# Fitting an antibody to the loops of a blue copper domain

How can a binder cover exposed hydrophobic side chains while satisfying the hydroxyls and backbone groups among them? That is the problem at this loop-rich site on a blue (type 1) copper domain-containing protein from Actinomycetota. All structures and binding effects here are predicted; none is measured.

Target: MKRLRLGAAAVAAFALTALPAQGGAAPIKLTGTVGPGFTIKLTIGGKTVKALKPGKYALTIADRSAIHNFHLTGPGVKVDSGVARKGTKTYPITLRKGTYKFVCDPHNTTMKGSFVVR

Starting antibody Fv: VH: QVQLVQSGAEVKKPGASVKVSCKASGYTFTKFMMNWMRQAPGQGLEWMGWILPGYRVIKYADKFQGRVTFTLDTSISTAYMELSRLRSDDTAVYYCARMSEYNAYKVYWGQGTLVTVSS VL: DVVMTQSPLSLPVTLGQPASISCRSSQSFVDGNGPNLLHWYLQKPGQSPQLLIYKVSNRASGVPDRFSGSGSGTDFTLKISRVEAEDVGVYYCMQMDDETRTFGQGTKLEIK

This is the structural model for those sequences.
Amino acid sequence: MKRLRLGAAAVAAFALTALPAQGGAAPIKLTGTVGPGFTIKLTIGGKTVKALKPGKYALTIADRSAIHNFHLTGPGVKVDSGVARKGTKTYPITLRKGTYKFVCDPHNTTMKGSFVVR
Amino acid sequence: QVQLVQSGAEVKKPGASVKVSCKASGYTFTKFMMNWMRQAPGQGLEWMGWILPGYRVIKYADKFQGRVTFTLDTSISTAYMELSRLRSDDTAVYYCARMSEYNAYKVYWGQGTLVTVSS
Amino acid sequence: DVVMTQSPLSLPVTLGQPASISCRSSQSFVDGNGPNLLHWYLQKPGQSPQLLIYKVSNRASGVPDRFSGSGSGTDFTLKISRVEAEDVGVYYCMQMDDETRTFGQGTKLEIK
């Protein structure tokens, strides 16, 4: 009886004391969105991306439709969220100088965009 | 140049199934959504669903969910619609159509397939 | 489910006179879907349907400029400035989002 109380509290406290590594810089967050409807967007801090600096980014893709994907290509990057998938997934990417293009492959004439890395 | 050619008319009894084919030519079959519609005699158009062939993603209209099946044979650029447990009110002309999901400036319909369900 | 309601369902028109067909959606698609994905089709007697107007107001290839579409939100209109004999048939509005398509009941246009 006595050990059960301490064990339960220690398990909860153990989960809170598992600290992550402190020395690494967090990647800059990018958000890609496809759908609902026929929309594709890439944002940073809520603003449309036109130009970025080289470096490490965390690209979070929110796919809201089973007929869309978010397909990013460019120097050193090929990311595809996949058609027939809905949900949110984060991809670590490293951007290098150059031009990047993103599309929905089934709708590549209208659901597209680009940005430059300088 | 773009053509959708459907299979011929069919007569079925209640409770049977029918499978209508739609052969596409003049474009890349796997790049465009295929829609299925029907039209009962003297009635309006009714959307049954679509298939996206290159990705094999399918949507059935709620009314037909559980009775309709879309399949493909991409080697011959052909889409199929099968409707099971037929009733007399399934008597209709069935259409396939290539409809762009967003850029609908070019739309192509098959010639239609009359399916008659009678006892 | 979206319901598309057309008015009128029967439209007798004198040759050379204007015609107007109304289409109302039970749900608005303005939010999150961009411009309304509302299209108009004509089914002439004995034929498969053909596209007239796409995305509310854009004429399909080969469609005469006497046909025009307008509207927003839930209310849409097809107008024919001067009805000609070849305009006889059944007119359908169709609204879509990325996953579903819904036709109106149809409006039968006849020359009286």

H: and L: mark the binder's heavy and light chains, each numbered sequentially; unprefixed residues are the target's. Each candidate is built from and compared with the best design so far, called the reference.

Initially, H:Met33 and H:Trp50 cover target Ile67, H:Tyr55 meets Val83 and Pro106, and both chains contact Phe38.

## Around target Phe38 and Ile67

Would the H:p.Asn103Gln, L:p.Asn33Val candidate be preferred over the reference?

Result: No, the reference is predicted to bind better. H:Asn103 rests against Thr110, while L:Asn33 has no stable contact. The edits lengthen one amide and replace the other with a branched hydrocarbon, but no reliable pose emerges to show which matters.

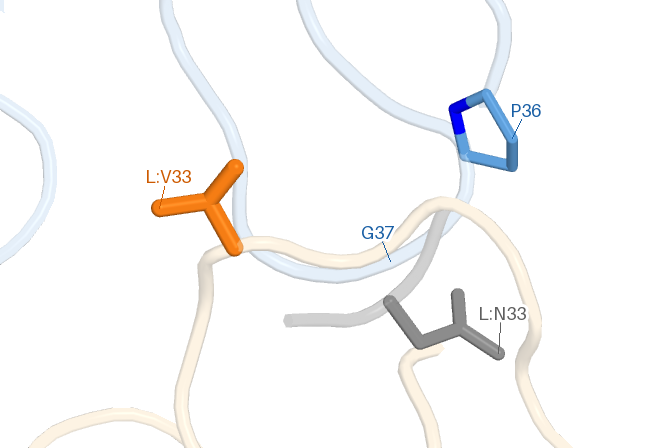
L:p.Asn33Val overlaid on the reference pose near Pro36 and Gly37, with the old side chain gray, the new orange and target residues blue. These views use one predicted model apiece and draw its polar contacts as dashes; the description keeps to bonds found in a majority of the models.

Is there any binding benefit from H:p.Tyr102Phe with L:p.Glu99Asp?

Result: None; the pair is a predicted liability. H:Tyr102 lies against Phe38 and Thr110, and L:Glu99 forms a salt bridge with Lys86. The candidate's placement is uncertain, but losing the hydroxyl or shortening the acid's reach could be costly.

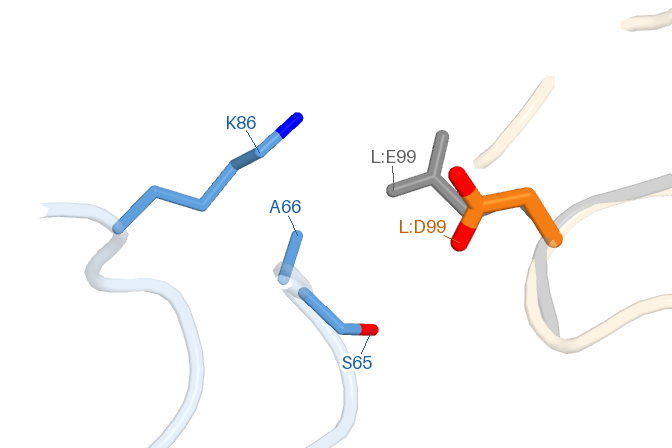
L:p.Glu99Asp overlaid on the reference pose near Ser65, Ala66 and Lys86.

Compared with the reference, does L:p.Asn33Gly with L:p.Asp98Glu improve binding?

Result: No, predicted binding is on a par. L:Asp98 contacts Gly37, Phe38 and Ile67 and hydrogen-bonds to Ser65. Glutamate keeps these neighbours but bonds to the Gly37 backbone instead, perhaps an even trade. L:Gly33 only grazes Gly37, and the reference stays.

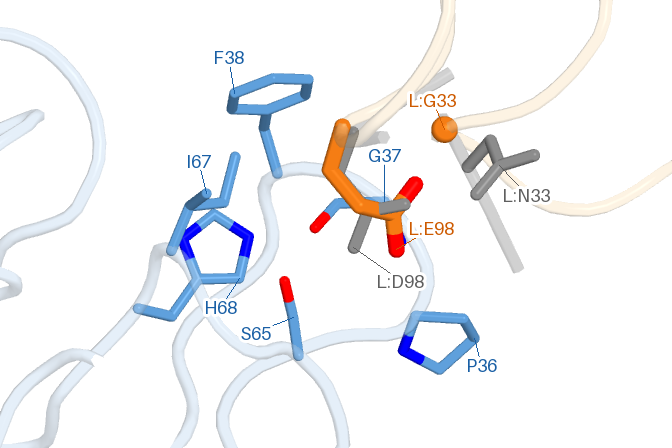
L:p.Asp98Glu and L:p.Asn33Gly with Pro36, Gly37, Phe38, Ser65, Ile67 and His68.

Is H:p.Val57Trp with L:p.Asp97Ile affinity-enhancing, affinity-reducing or affinity-neutral?

Result: Affinity-reducing, as modelled. H:Val57 fits against Ala66 and Ala84, and L:Asp97 brushes Phe38. Tryptophan may be too bulky there, or losing the aspartate may unsettle CDR-L3; there is no dependable pose to decide.

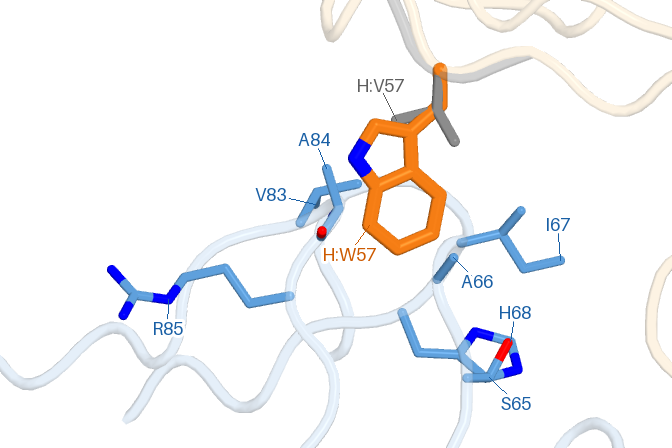
H:p.Val57Trp overlaid on the reference pose near Ser65 to His68 and Val83 to Arg85.

Would you keep or drop the H:p.Tyr102Arg, L:p.Asp97Arg candidate?

Result: Drop it; predicted binding suffers. Both original residues border Phe38, L:Asp97 only lightly. The arginines cannot be placed with confidence, though added positive charge plausibly suits this hydrophobic patch poorly.

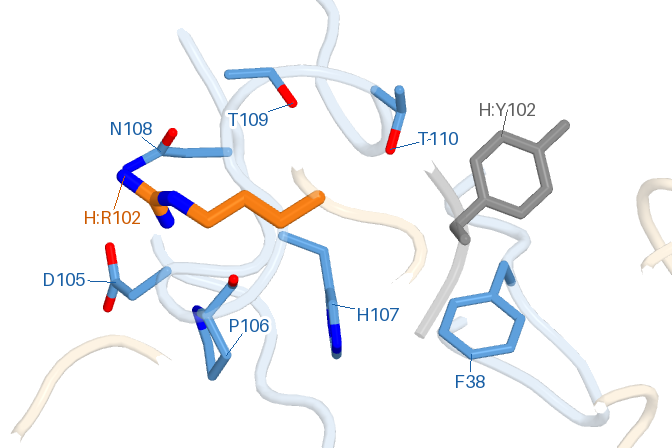
H:p.Tyr102Arg overlaid on the reference pose near Phe38 and Asp105 to Thr110.

## CDR-H2 and the other contact loops

Would H:p.Leu52Phe with H:p.Pro53Ile be preferred for engaging the target?

Result: Yes, it is predicted to bind better and becomes the reference. H:Leu52 touches Pro106; phenylalanine also reaches Ile67, which H:Met33 releases. H:53 makes no stable contact before or after. The gain could reflect wider hydrophobic coverage or a loop freed from proline's constraint.

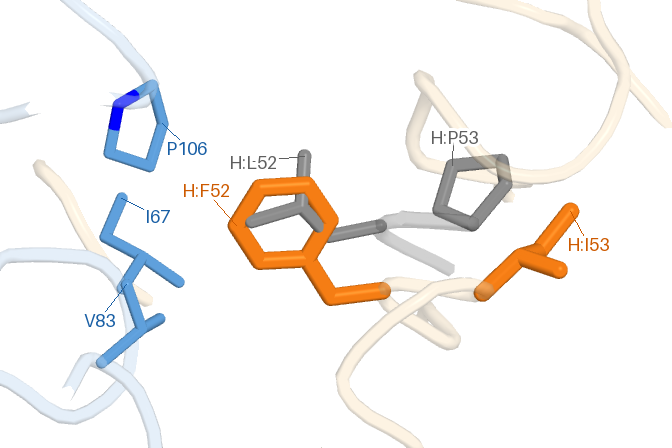
H:p.Leu52Phe and H:p.Pro53Ile with Ile67, Val83 and Pro106.

Any binding benefit from H:p.Phe52Leu, L:p.Pro35Asp and L:p.Ala60Phe together?

Result: Yes, a predicted benefit, and all three carry forward. The pose shifts, the restored leucine reaches both Ile67 and Pro106, and H:Met33 regains Ile67, so that coverage needs no ring. L:Phe29 gains Pro36 and Gly37, while L:Asp98 loses its Gly37 and Phe38 packing and its Ser65 hydrogen bond. Neither edited light-chain position steadily contacts the target before or after, so any contribution is probably indirect.

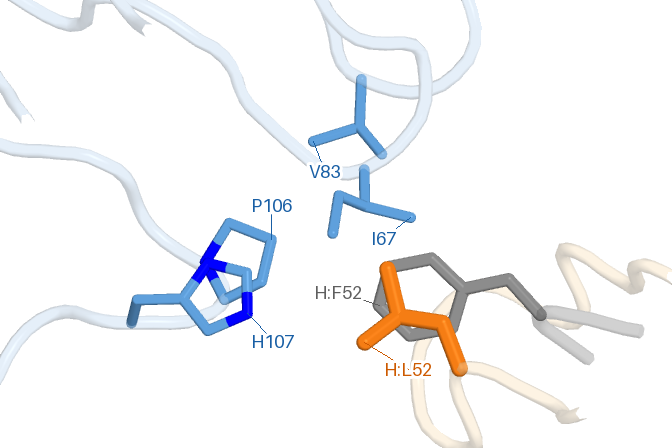
H:p.Phe52Leu with Ile67, Val83, Pro106 and His107.

Against this reference, has H:p.Lys31Ile with H:p.Met33Phe improved binding?

Result: No, predicted binding declines sharply. H:Lys31 only skims Pro106, whereas H:Met33 rests on Ile67. A rigid ring may not fit where flexible methionine does, but the new arrangement is unresolved and either edit could be responsible.

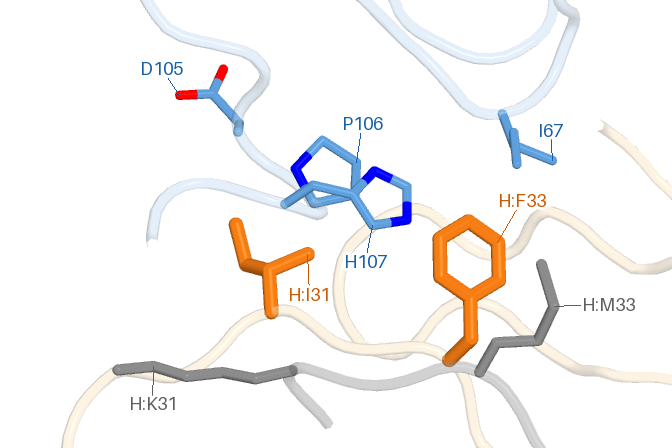
H:p.Met33Phe and H:p.Lys31Ile with Ile67, Asp105, Pro106 and His107.

How would you categorise H:p.Leu52Thr with H:p.Tyr105Val?

Result: Strongly affinity-reducing, by prediction. H:Leu52 spans Ile67 and Pro106, and H:Tyr105 both leans on and hydrogen-bonds to Thr109. No trustworthy pose results. Threonine offers less hydrophobic reach and valine lacks tyrosine's ring and hydroxyl, so both patches may weaken.

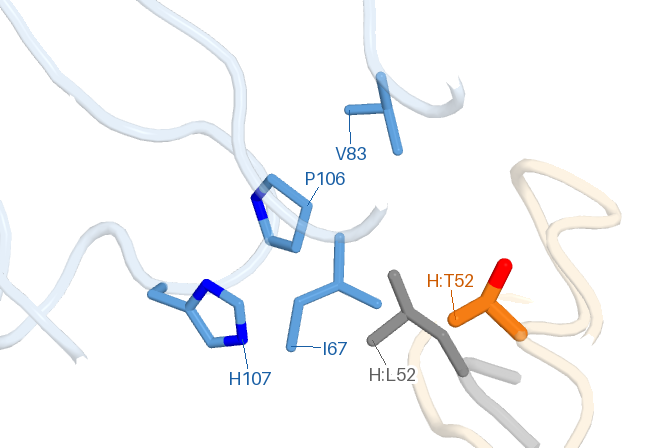
H:p.Leu52Thr with Ile67, Val83, Pro106 and His107.

Would you keep or drop H:p.Val57Pro with L:p.Gly32Ile?

Result: Drop it; computed binding suffers badly. H:Val57 touches Ala84, while the L:Gly32 backbone hydrogen-bonds with the Pro36 backbone and with Lys41. The new contacts are uncertain, but isoleucine could obstruct that close approach, and proline could distort CDR-H2.

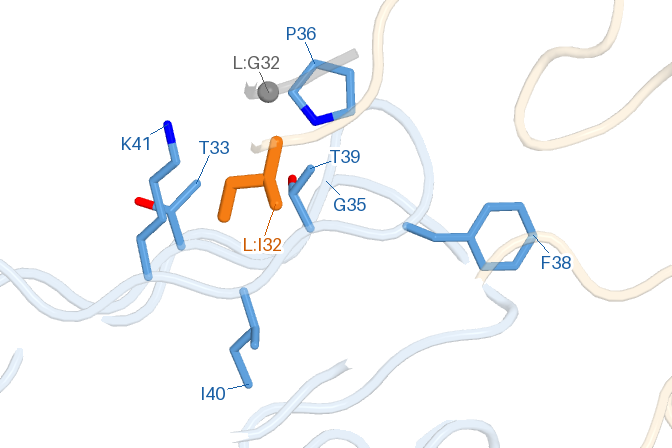
L:p.Gly32Ile overlaid on the reference pose near Thr33, Gly35, Pro36 and Phe38 to Lys41.

Would a candidate combining H:p.Leu52Phe, H:p.Val57Gly and H:p.Ala104Val be preferred?

Result: No, the reference is expected to bind better. H:Phe52 keeps Pro106 but exchanges Ile67 for Val83, H:Gly57 scarcely reaches Ala84, and H:Val104, like alanine, finds no steady partner. In the shifted pose, H:Glu101 and L:Asp98 gain Ile67, and H:Glu101 hydrogen-bonds to His107. However, L:Phe29 and L:Gly32 lose their hold on Pro36, and L:Asp31 leaves Thr39. These CDR-L1 losses may outweigh the gains.

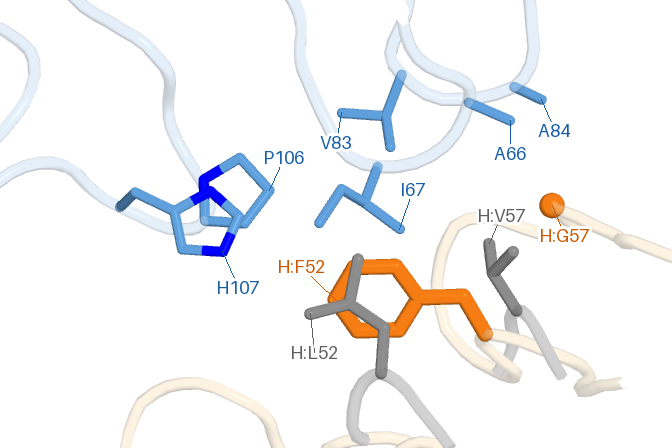
H:p.Leu52Phe and H:p.Val57Gly with Ala66, Ile67, Val83, Ala84, Pro106 and His107.

Does H:p.Gly54Lys with L:p.Asn33Asp bring any binding benefit?

Result: None; it is a large predicted liability. In this reference L:Asn33 sits against Thr39, a contact aspartate loses. Neither residue at H:54 steadily engages the target. The binder moves, and although L:Asp98 gains packing against Gly37, L:Phe29 leaves Gly37, L:Asp31 leaves Thr39 and L:Gly32 loses its Pro36 bond. Another acid near L:Asp31 and L:Asp35 may disturb CDR-L1, though replacing the heavy-chain glycine could also matter.

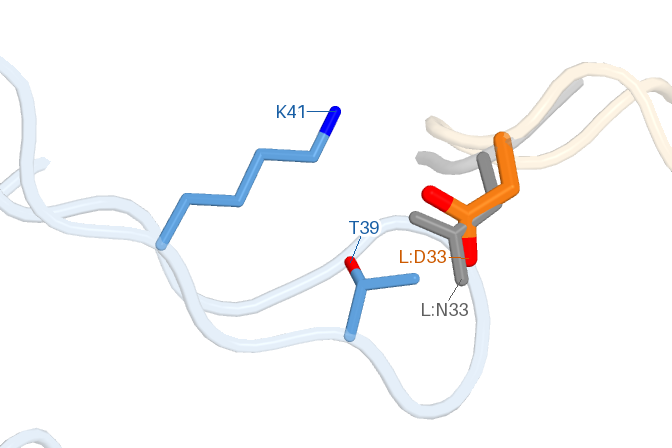
L:p.Asn33Asp with Thr39 and Lys41.

## The light-chain edge and CDR-H3

Relative to the reference, does L:p.Leu37Asn with L:p.Asp98Thr improve binding?

Result: No, modelled binding declines steeply. L:Leu37 only brushes Gly37, but L:Asp98 contacts Pro36 and Ser65 and hydrogen-bonds to the Gly37 backbone. The candidate has no reliable pose. Since glutamate is tolerated in an earlier pairing, the missing carboxylate is a plausible cause.

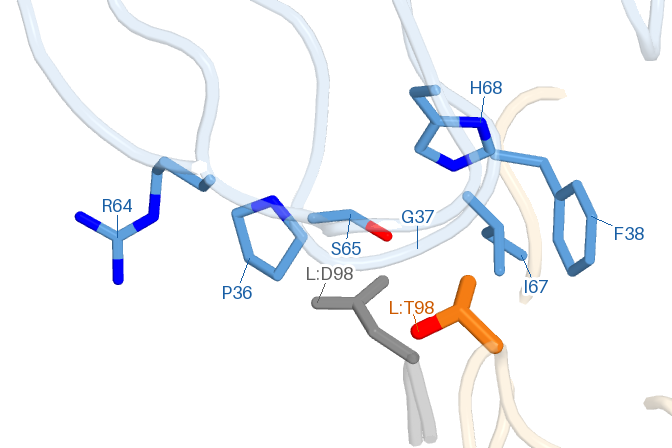
L:p.Asp98Thr with Pro36, Gly37, Phe38, Arg64, Ser65, Ile67 and His68.

Which affinity category fits H:p.Met99Pro with H:p.Ala104Tyr?

Result: Strongly affinity-enhancing, as predicted, and both edits are kept. Where H:Ala104 has no stable contact, tyrosine nestles against Phe38, His107 and Thr110 and hydrogen-bonds to Thr109, Thr110 and the His107 backbone. As the pose shifts, H:Glu101 moves from Phe38 to Thr109, adding a backbone hydrogen bond, H:Tyr105 gains Phe38, and L:Phe29 leaves Gly37. A ring with a polar tip appears well matched to this mixed surface. H:Pro99, like methionine, lacks steady target contact but may shape the loop, so the credit belongs to the pair.

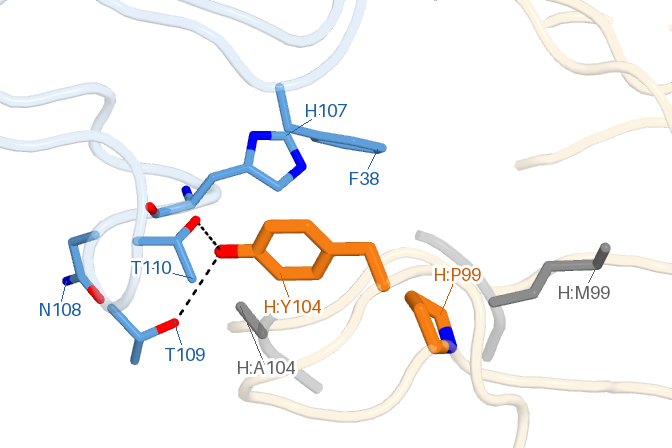
H:p.Ala104Tyr and H:p.Met99Pro near Phe38 and His107 to Thr110, with the old binder overlaid on the new pose.

## The whole interface

This candidate is the best overall, with far better predicted binding than the start. It carries H:p.Pro53Ile, H:p.Met99Pro, H:p.Ala104Tyr, L:p.Pro35Asp and L:p.Ala60Phe.

Final design: VH: QVQLVQSGAEVKKPGASVKVSCKASGYTFTKFMMNWMRQAPGQGLEWMGWILIGYRVIKYADKFQGRVTFTLDTSISTAYMELSRLRSDDTAVYYCARPSEYNYYKVYWGQGTLVTVSS VL: DVVMTQSPLSLPVTLGQPASISCRSSQSFVDGNGDNLLHWYLQKPGQSPQLLIYKVSNRFSGVPDRFSGSGSGTDFTLKISRVEAEDVGVYYCMQMDDETRTFGQGTKLEIK

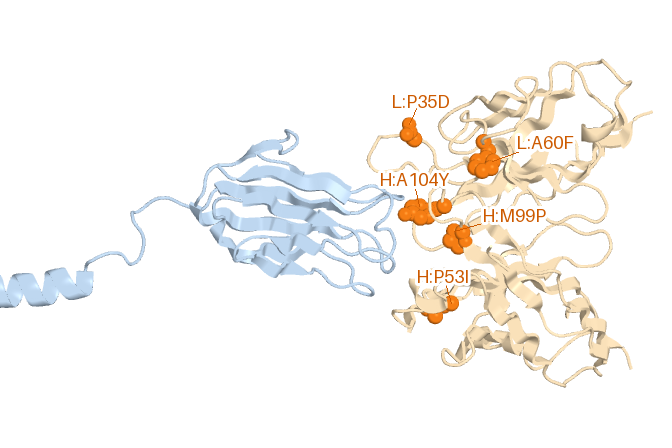
The final complex, with the target pale blue, the binder pale orange and side chains that differ from the start as orange spheres.

What does this target want from a binder? The edits come in groups, so preferences at single positions are inferences.

The predictions favor hydrophobic cover for Ile67, Val83, Ala84 and Pro106, supplied by H:Met33, H:Trp50, H:Leu52, H:Tyr55 and a compact H:Val57. Around Phe38 and the His107 to Thr110 loop, they favor H:Tyr104 paired with H:Pro99, supported by H:Tyr102, H:Tyr105 and L:Met96. On the light chain they favor glycine at L:32 for close backbone bonding, an acid at L:98 beside Gly37, and glutamate at L:99 to reach Lys86.

They disfavor candidates that add bulk at H:33 or L:32, shrink H:52 and H:105, replace H:Val57, bring arginines beside Phe38, or loosen CDR-L1 from Pro36 and Thr39.